Fitting a minibinder to a DUF2533 domain-containing protein

The site on this target, a DUF2533 domain-containing protein from Bacillaceae, mixes greasy side chains with histidines, serines and other polar groups along a largely helical surface. A binder must cover the greasy parts without stripping the polar ones of water and leaving them unpartnered.

Target sequence: MSNVHEAISQHSKKQHNHIQSFLRLEAKRESFIEEAIQLCVNSLPFDVDKINQVTKQMNHLATEGIVPTRKLVTTDMVLEFVKRKYHK

Starting binder, 70 residues: SEEELRERLARRLFESILRIYRSVARQYGVSEEDVREAARILREFFEEMGYDPRLAERLEDAFLDEFLGQ

Folding the sequences together gives this model.
Amino acid sequence: MSNVHEAISQHSKKQHNHIQSFLRLEAKRESFIEEAIQLCVNSLPFDVDKINQVTKQMNHLATEGIVPTRKLVTTDMVLEFVKRKYHK
Amino acid sequence: SEEELRERLARRLFESILRIYRSVARQYGVSEEDVREAARILREFFEEMGYDPRLAERLEDAFLDEFLGQ
Repeated sequence: MSNVHEAISQHSKKQHNHIQSFLRLEAKRESFIEEAIQLCVNSLPFDVDKINQVTKQMNHLATEGIVPTRKLVTTDMVLEFVKRKYHK
Repeated sequence: SEEELRERLARRLFESILRIYRSVARQYGVSEEDVREAARILREFFEEMGYDPRLAERLEDAFLDEFLGQ
């Protein structure tokens, strides 16, 4: 049974590291989304490529464990969010 | 919120640990002593990772309940 407890400990450490990676990527993705929103609010050109580069990394991470996926972001999603939140 | 996301991920991790231990318990059997040691290790792990001690205690209790019927 000691080997099972060691295996569970190794599993838990591995998955914790996965969770930390996910949280870093989530924060990065949210920062890029906010950047796109601010550009859109100011009627400046924006794109979603940086957001979706991170989204794809997160979805790759999700194939190996317990972390959730995130949807790809479209320019229409950003436009609609700005319209609804800022009444534009 | 970030706090809600962290808790959801902790519960998903807990569920993955339960799946592993269920498999071991079904295939080889586990003693009460084994289950209690595993539960303590689980609680200490979550506390070490910085989760709320109350959450860690609740997860320990859920583990004990599943395998010891408490």

Every structure and outcome here is a computed prediction, and none comes from experiment. Each trial makes its substitutions in the running best binder and is compared with it.

Binder Leu13, in helix 1, rests against target Gln15, Ile19 and Ile66, while Glu37, in helix 2, touches target His5. Does Leu13→Ile + Glu37→Asn improve complementarity? No, predicted binding worsens sharply, and no reliable bound arrangement emerges. Isoleucine's branch near the backbone may fit poorly, but either substitution could be responsible.

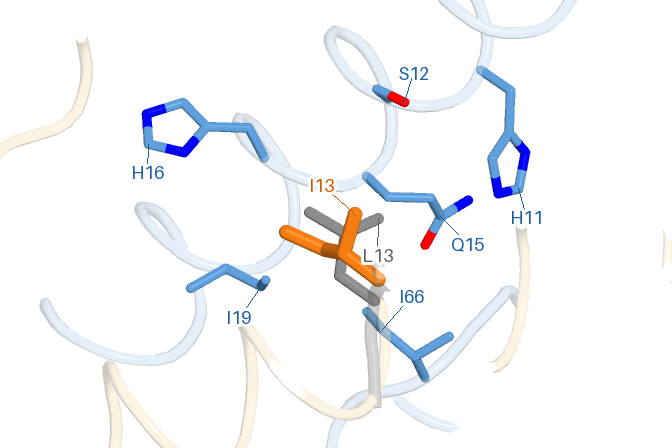
Binder Leu13→Ile on the earlier pose, with the old side chain gray, the new one orange, and target residues including Gln15, Ile19 and Ile66 blue. In every panel, a dashed line is a polar contact in that particular model; the text goes by what most predictions agree on, which may be fewer bonds.

Can you say whether Leu13→Val alone, at that same contact with target Gln15, Ile19 and Ile66, raises binding? It doesn't; it lowers predicted binding and leaves the binder's placement uncertain. Valine, like isoleucine, branches early, suggesting that this patch prefers leucine's shape.

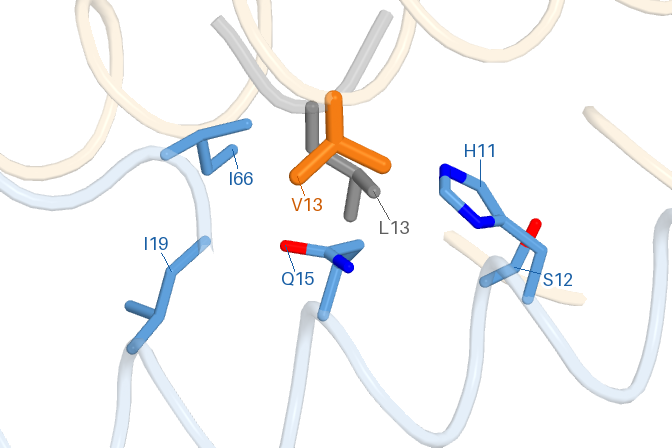
Binder Leu13→Val beside target Gln15, Ile19 and Ile66.

Binder Leu42, in helix 2, has no consistent contact with the target. The Leu42→Val variant and the running best bind about equally: true or false? False; the variant is predicted to bind better and becomes the running best. Valine makes no consistent contact either, so the interface does not explain the gain.

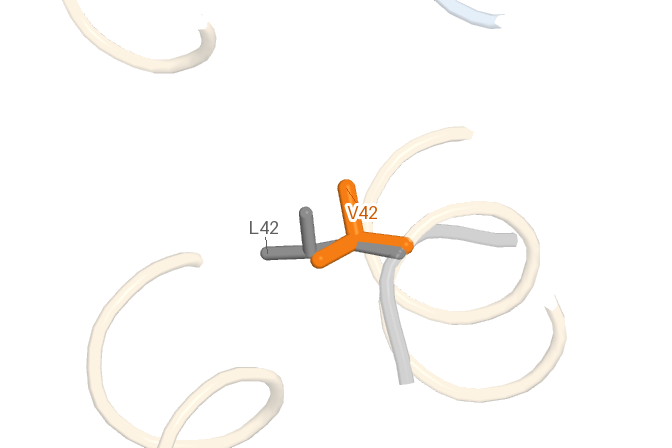
Binder Leu42→Val, with no target residue near enough to show.

Binder Phe45, in helix 2, lies across target Ser12, Lys13 and His16. Does Phe45→Arg improve complementarity? No, modelled binding worsens greatly, with no dependable pose. The likely cost is trading a broad ring for a flexible positive charge beside the target's lysine.

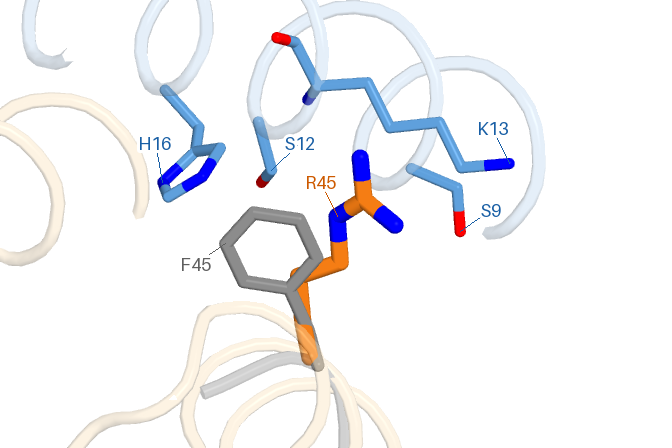
Binder Phe45→Arg on the earlier pose, near target Ser12, Lys13 and His16.

Binder Arg12, in helix 1, leans on target Ile66 and hydrogen-bonds to its backbone, while Glu37 meets target His5. Does Arg12→Tyr + Glu37→Thr raise binding? It doesn't; predicted binding falls steeply, and the docking becomes uncertain. Tyrosine probably cannot reproduce arginine's hydrogen bond, although the threonine may share the blame.

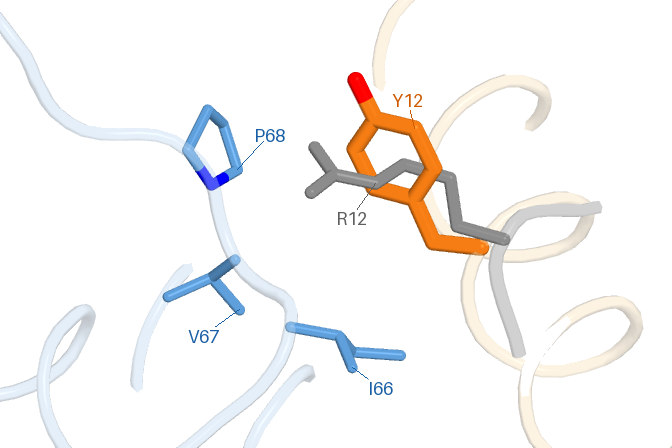
Binder Arg12→Tyr beside target Ile66, Val67 and Pro68.

Farther along helix 1, binder Ile20 touches target His11, and Val24 touches target Val4. Ile20→Leu + Val24→Leu leaves binding about equal: true or false? False; predicted binding improves, and both are carried forward. The leucines keep those contacts and Leu20 also meets target Ile8, while binder Ile17 and Tyr28 now reach target Ile8 and Val4, respectively. Together the pair seems to fill this hydrophobic patch better.

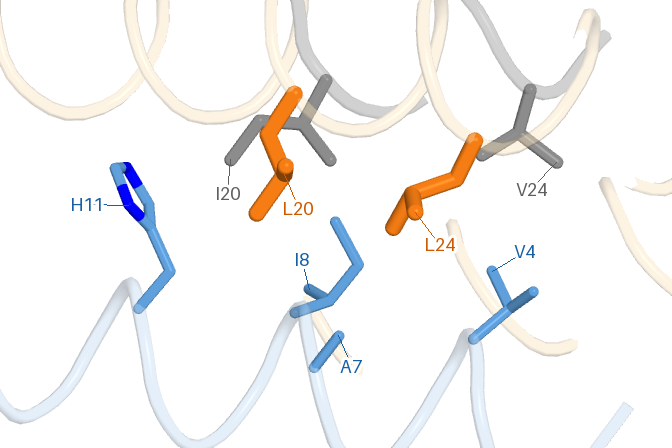
Binder Ile20→Leu + Val24→Leu beside target Val4, Ala7, Ile8 and His11.

Binder Glu2, at the start of helix 1, has no regular target partner. Does Glu2→Arg improve complementarity? No, predicted binding is essentially unchanged, so Glu2 stays. Arginine hydrogen-bonds to the backbone of target Leu23, while binder Tyr28 loses target Val4. A bond at the rim may gain little because water competes for it.

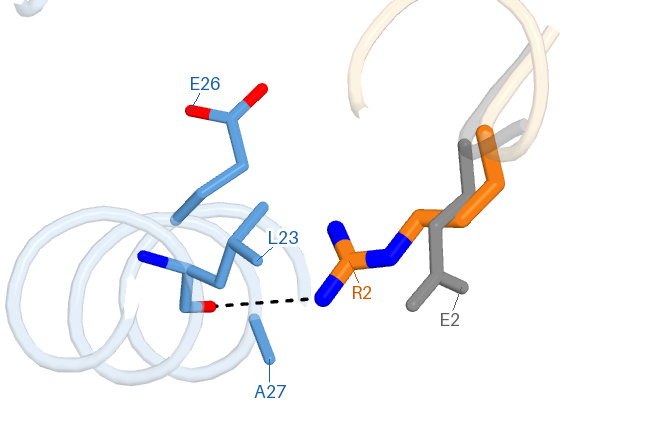
Binder Glu2→Arg near target Leu23, Glu26 and Ala27.

Binder Ser16, midway along helix 1, hydrogen-bonds to target His11. Would you say Ser16→Val raises binding? It doesn't; computed binding drops heavily, and no trustworthy pose remains. Valine has no hydroxyl and probably leaves the histidine without its partner.

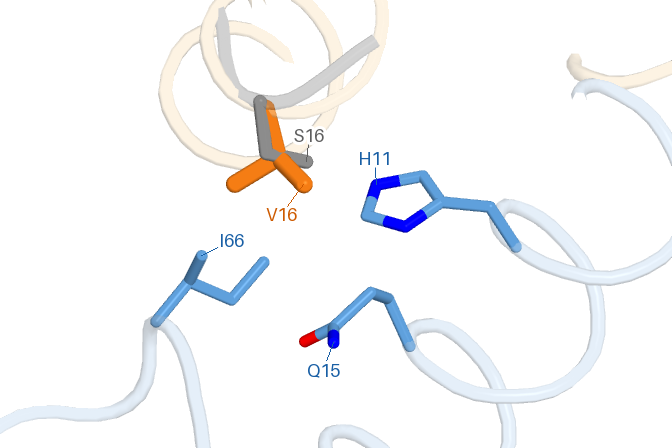
Binder Ser16→Val on the earlier pose, near target His11, Gln15 and Ile66.

Binder Arg6, in helix 1, only grazes target Leu23, and Leu59, in helix 3, has no lasting target contact. Arg6→Val + Leu59→Phe leaves binding about equal: true or false? False; the variant is predicted to bind better and becomes the running best. Val6 settles against target Leu23, Phe59 stays off the interface, and binder Tyr28 loses target Val4. Either a better hydrophobic match or firmer packing within the binder could account for the gain.

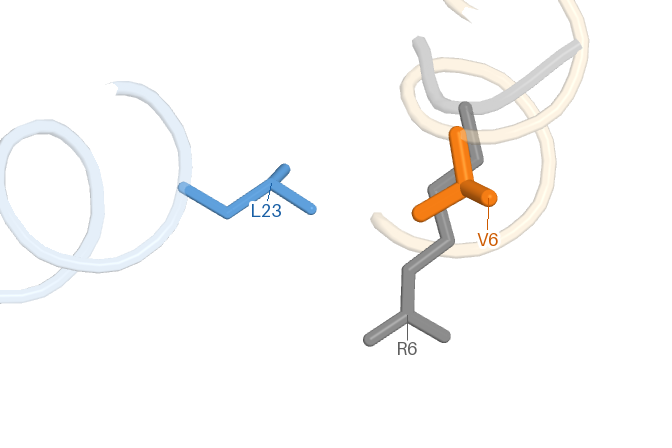
Binder Arg6→Val beside target Leu23.

In this updated binder, Ser16 also hydrogen-bonds to target His11. Does Ser16→Val improve complementarity here? No, predicted binding again worsens greatly. Valine merely brushes target His11 and Ile66, and nearby contacts shuffle, with binder Leu13 and Ile17 leaving target Ile66 and Ile8 for target Ser12. The repeated loss suggests that serine's small size and hydrogen bond suit this spot.

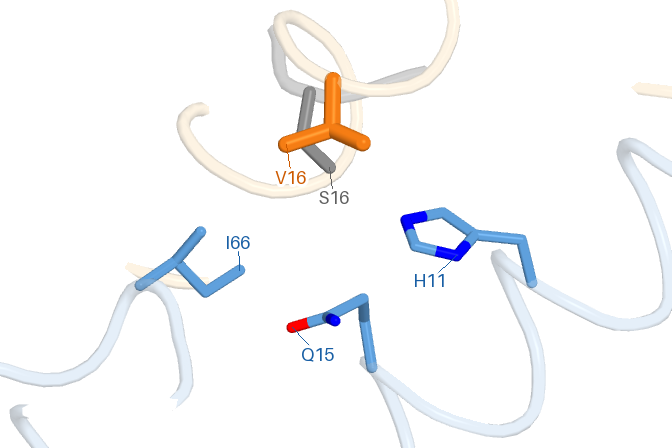
Binder Ser16→Val beside target His11, Gln15 and Ile66.

Binder Asp34, in helix 2, touches target Met1 and makes a backbone hydrogen bond to target His5, while Tyr51, in a binder loop, lies against target His16 and hydrogen-bonds to it. Does Asp34→Asn + Tyr51→Glu raise binding? It doesn't; it lowers predicted binding. Asn34 keeps only target Met1, and both Glu51 and binder Leu13 are left without a steady hold on target His16. Uncovering that histidine is a plausible cost, though the two substitutions cannot be separated.

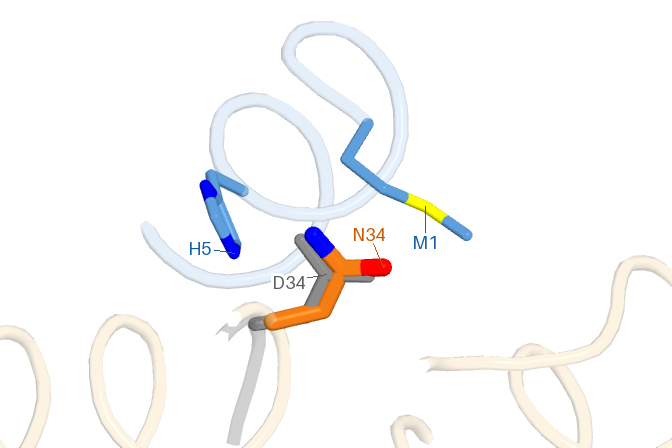
Binder Asp34→Asn beside target Met1 and His5.

Binder Leu13 now contacts target Gln15, His16, Ile19 and Ile66, sharing the histidine with binder Tyr51. Leu13→Phe + Tyr51→Phe leaves binding about equal: true or false? False; the variant is predicted to bind far worse. Phe13 trades target Ile66 for Ser12, Phe51 loses target His16, and binder Leu5 slips off target Leu23. Extra bulk at position 13, the missing hydroxyl at 51, or both may be responsible.

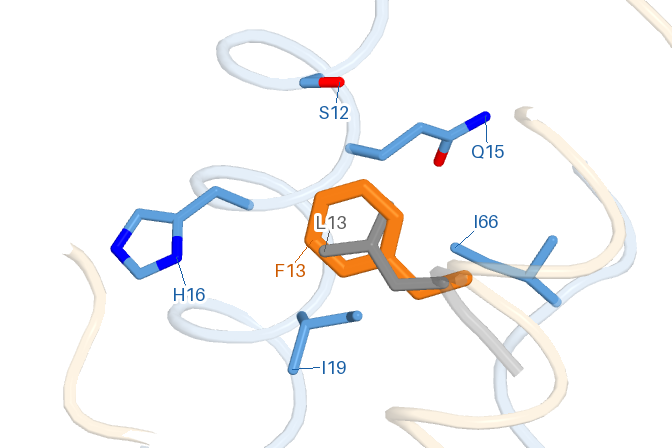
Binder Leu13→Phe among target Ser12, Gln15, His16, Ile19 and Ile66.

Binder Ile17, in helix 1, rests on target Ile8, and Ala38, in helix 2, just reaches target His5. Does Ile17→Thr + Ala38→Met improve complementarity? No, modelled binding is about the same, and neither is kept. Thr17 retains target Ile8 and hydrogen-bonds to target Ser12, while Met38 covers target His5 and Ile8. However, binder Asp34 and Glu37 lose their links to that histidine and Leu13 loses target Ile66, so gains and losses may cancel.

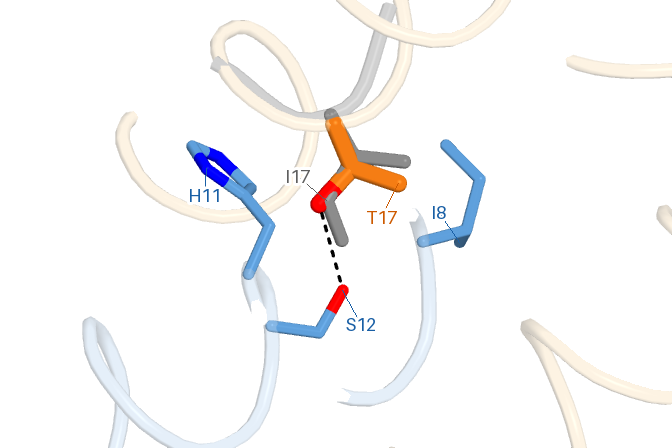
Binder Ile17→Thr beside target Ile8, His11 and Ser12.

Binder Val6 sits against target Leu23, and Asp34 engages target Met1 and His5. Can you say whether Val6→Tyr + Asp34→Met raises binding? It doesn't; predicted binding falls. Both new residues keep the same partners, so the contacts leave this loss unexplained.

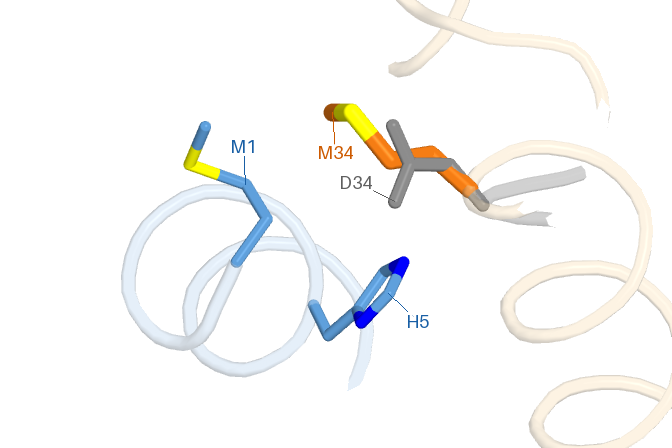
Binder Asp34→Met beside target Met1 and His5.

Binder Leu9, in helix 1, nestles among target Ile19, Phe22, Leu23 and Pro68, while Leu13 covers target Gln15, His16, Ile19 and Ile66. Leu9→Met + Leu13→Arg leaves binding about equal: true or false? False; predicted binding is far worse, and the binder docks differently. Met9 has no stable partner, while Arg13 forms salt bridges with target Glu26 and Glu30. Burying a charge is costly, which may push the binder from its original seat, although the methionine could contribute.

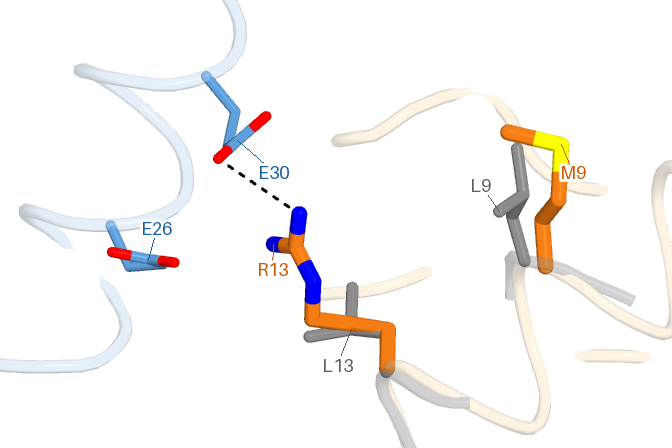
Binder Leu9→Met + Leu13→Arg, with the old binder laid onto the new pose and target Glu26 and Glu30 drawn.

Binder Tyr21, in helix 1, covers target Val4 and Ile8. Does Tyr21→Arg improve complementarity? No, computed binding worsens sharply. Arginine only skims target Val4, His5 and Ile8. Distant contacts shift too: binder Val6 loses target Leu23, Leu9 loses target Ile19, and binder Arg8 approaches the like charge of target Arg70. The ring probably helps seat the whole helix.

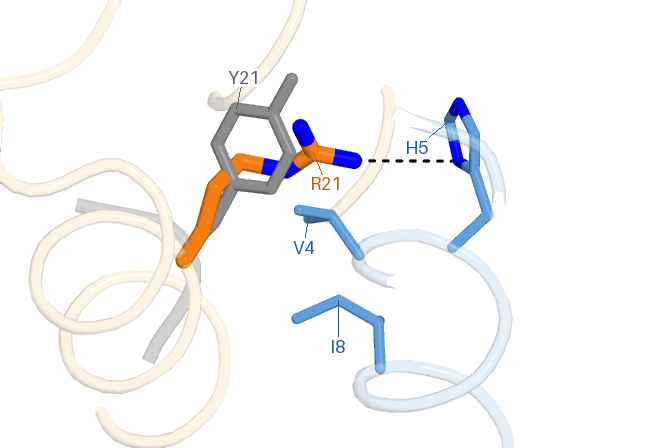
Binder Tyr21→Arg beside target Val4, His5 and Ile8.

With binder Tyr21 on target Val4 and Ile8, and Met49 of helix 2 on target His16, does Tyr21→Ser + Met49→Leu raise binding? It doesn't; it lowers predicted binding. Leu49 keeps the histidine contact, but Ser21 scarcely reaches target Ile8, and binder Ile17 loses it. The missing ring is the likelier cause, though this trial does not isolate it.

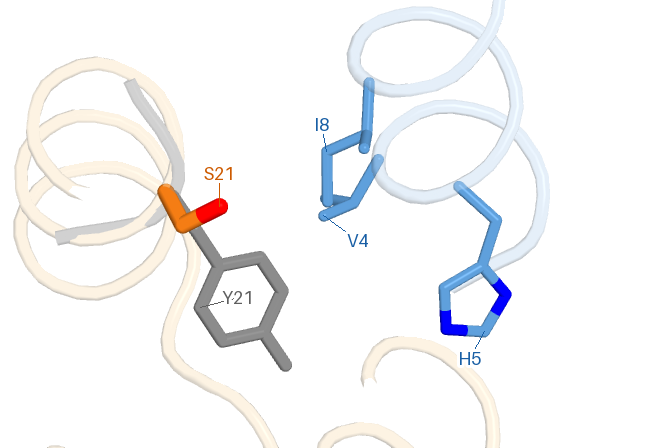
Binder Tyr21→Ser beside target Val4, His5 and Ile8.

The best design overall carries Arg6→Val + Ile20→Leu + Val24→Leu + Leu42→Val + Leu59→Phe. It is predicted to bind far better than the starting design, with a confidently modelled interface.

Final binder: SEEELVERLARRLFESILRLYRSLARQYGVSEEDVREAARIVREFFEEMGYDPRLAERFEDAFLDEFLGQ

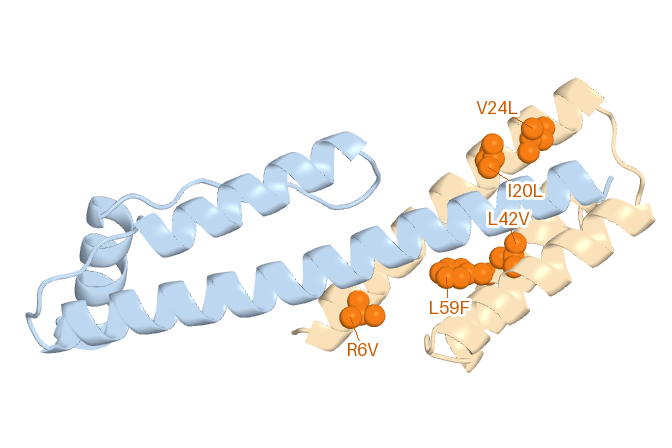
The final complex, with the target pale blue, the binder pale orange and the substituted side chains as orange spheres.

The predictions favor a binder whose helix 1 lays a hydrophobic stripe along the target. Binder Leu5, Val6 and Leu9 cover the region around target Phe22 and Leu23, and Leu13 spans target Ile19 and Ile66. At the other end, binder Ile17, Leu20, Tyr21 and Leu24 cover target Val4 and Ile8. From helix 2, the nonpolar Phe45 and Met49 meet target His16, while Asp34, Glu37 and Ile41 flank target His5. Away from the interface, valine is favored over leucine at binder position 42.

The predictions also favor keeping specific polar partners, most clearly binder Ser16 for target His11, and probably Arg12 for the backbone of target Ile66 and Tyr51 for target His16. They argue against valine at binder position 16, arginine in place of the rings at 21 or 45, and replacing Leu13, since every variant that does so fares worse. An added hydrogen bond or salt bridge is no assurance of better predicted binding when existing packing is lost.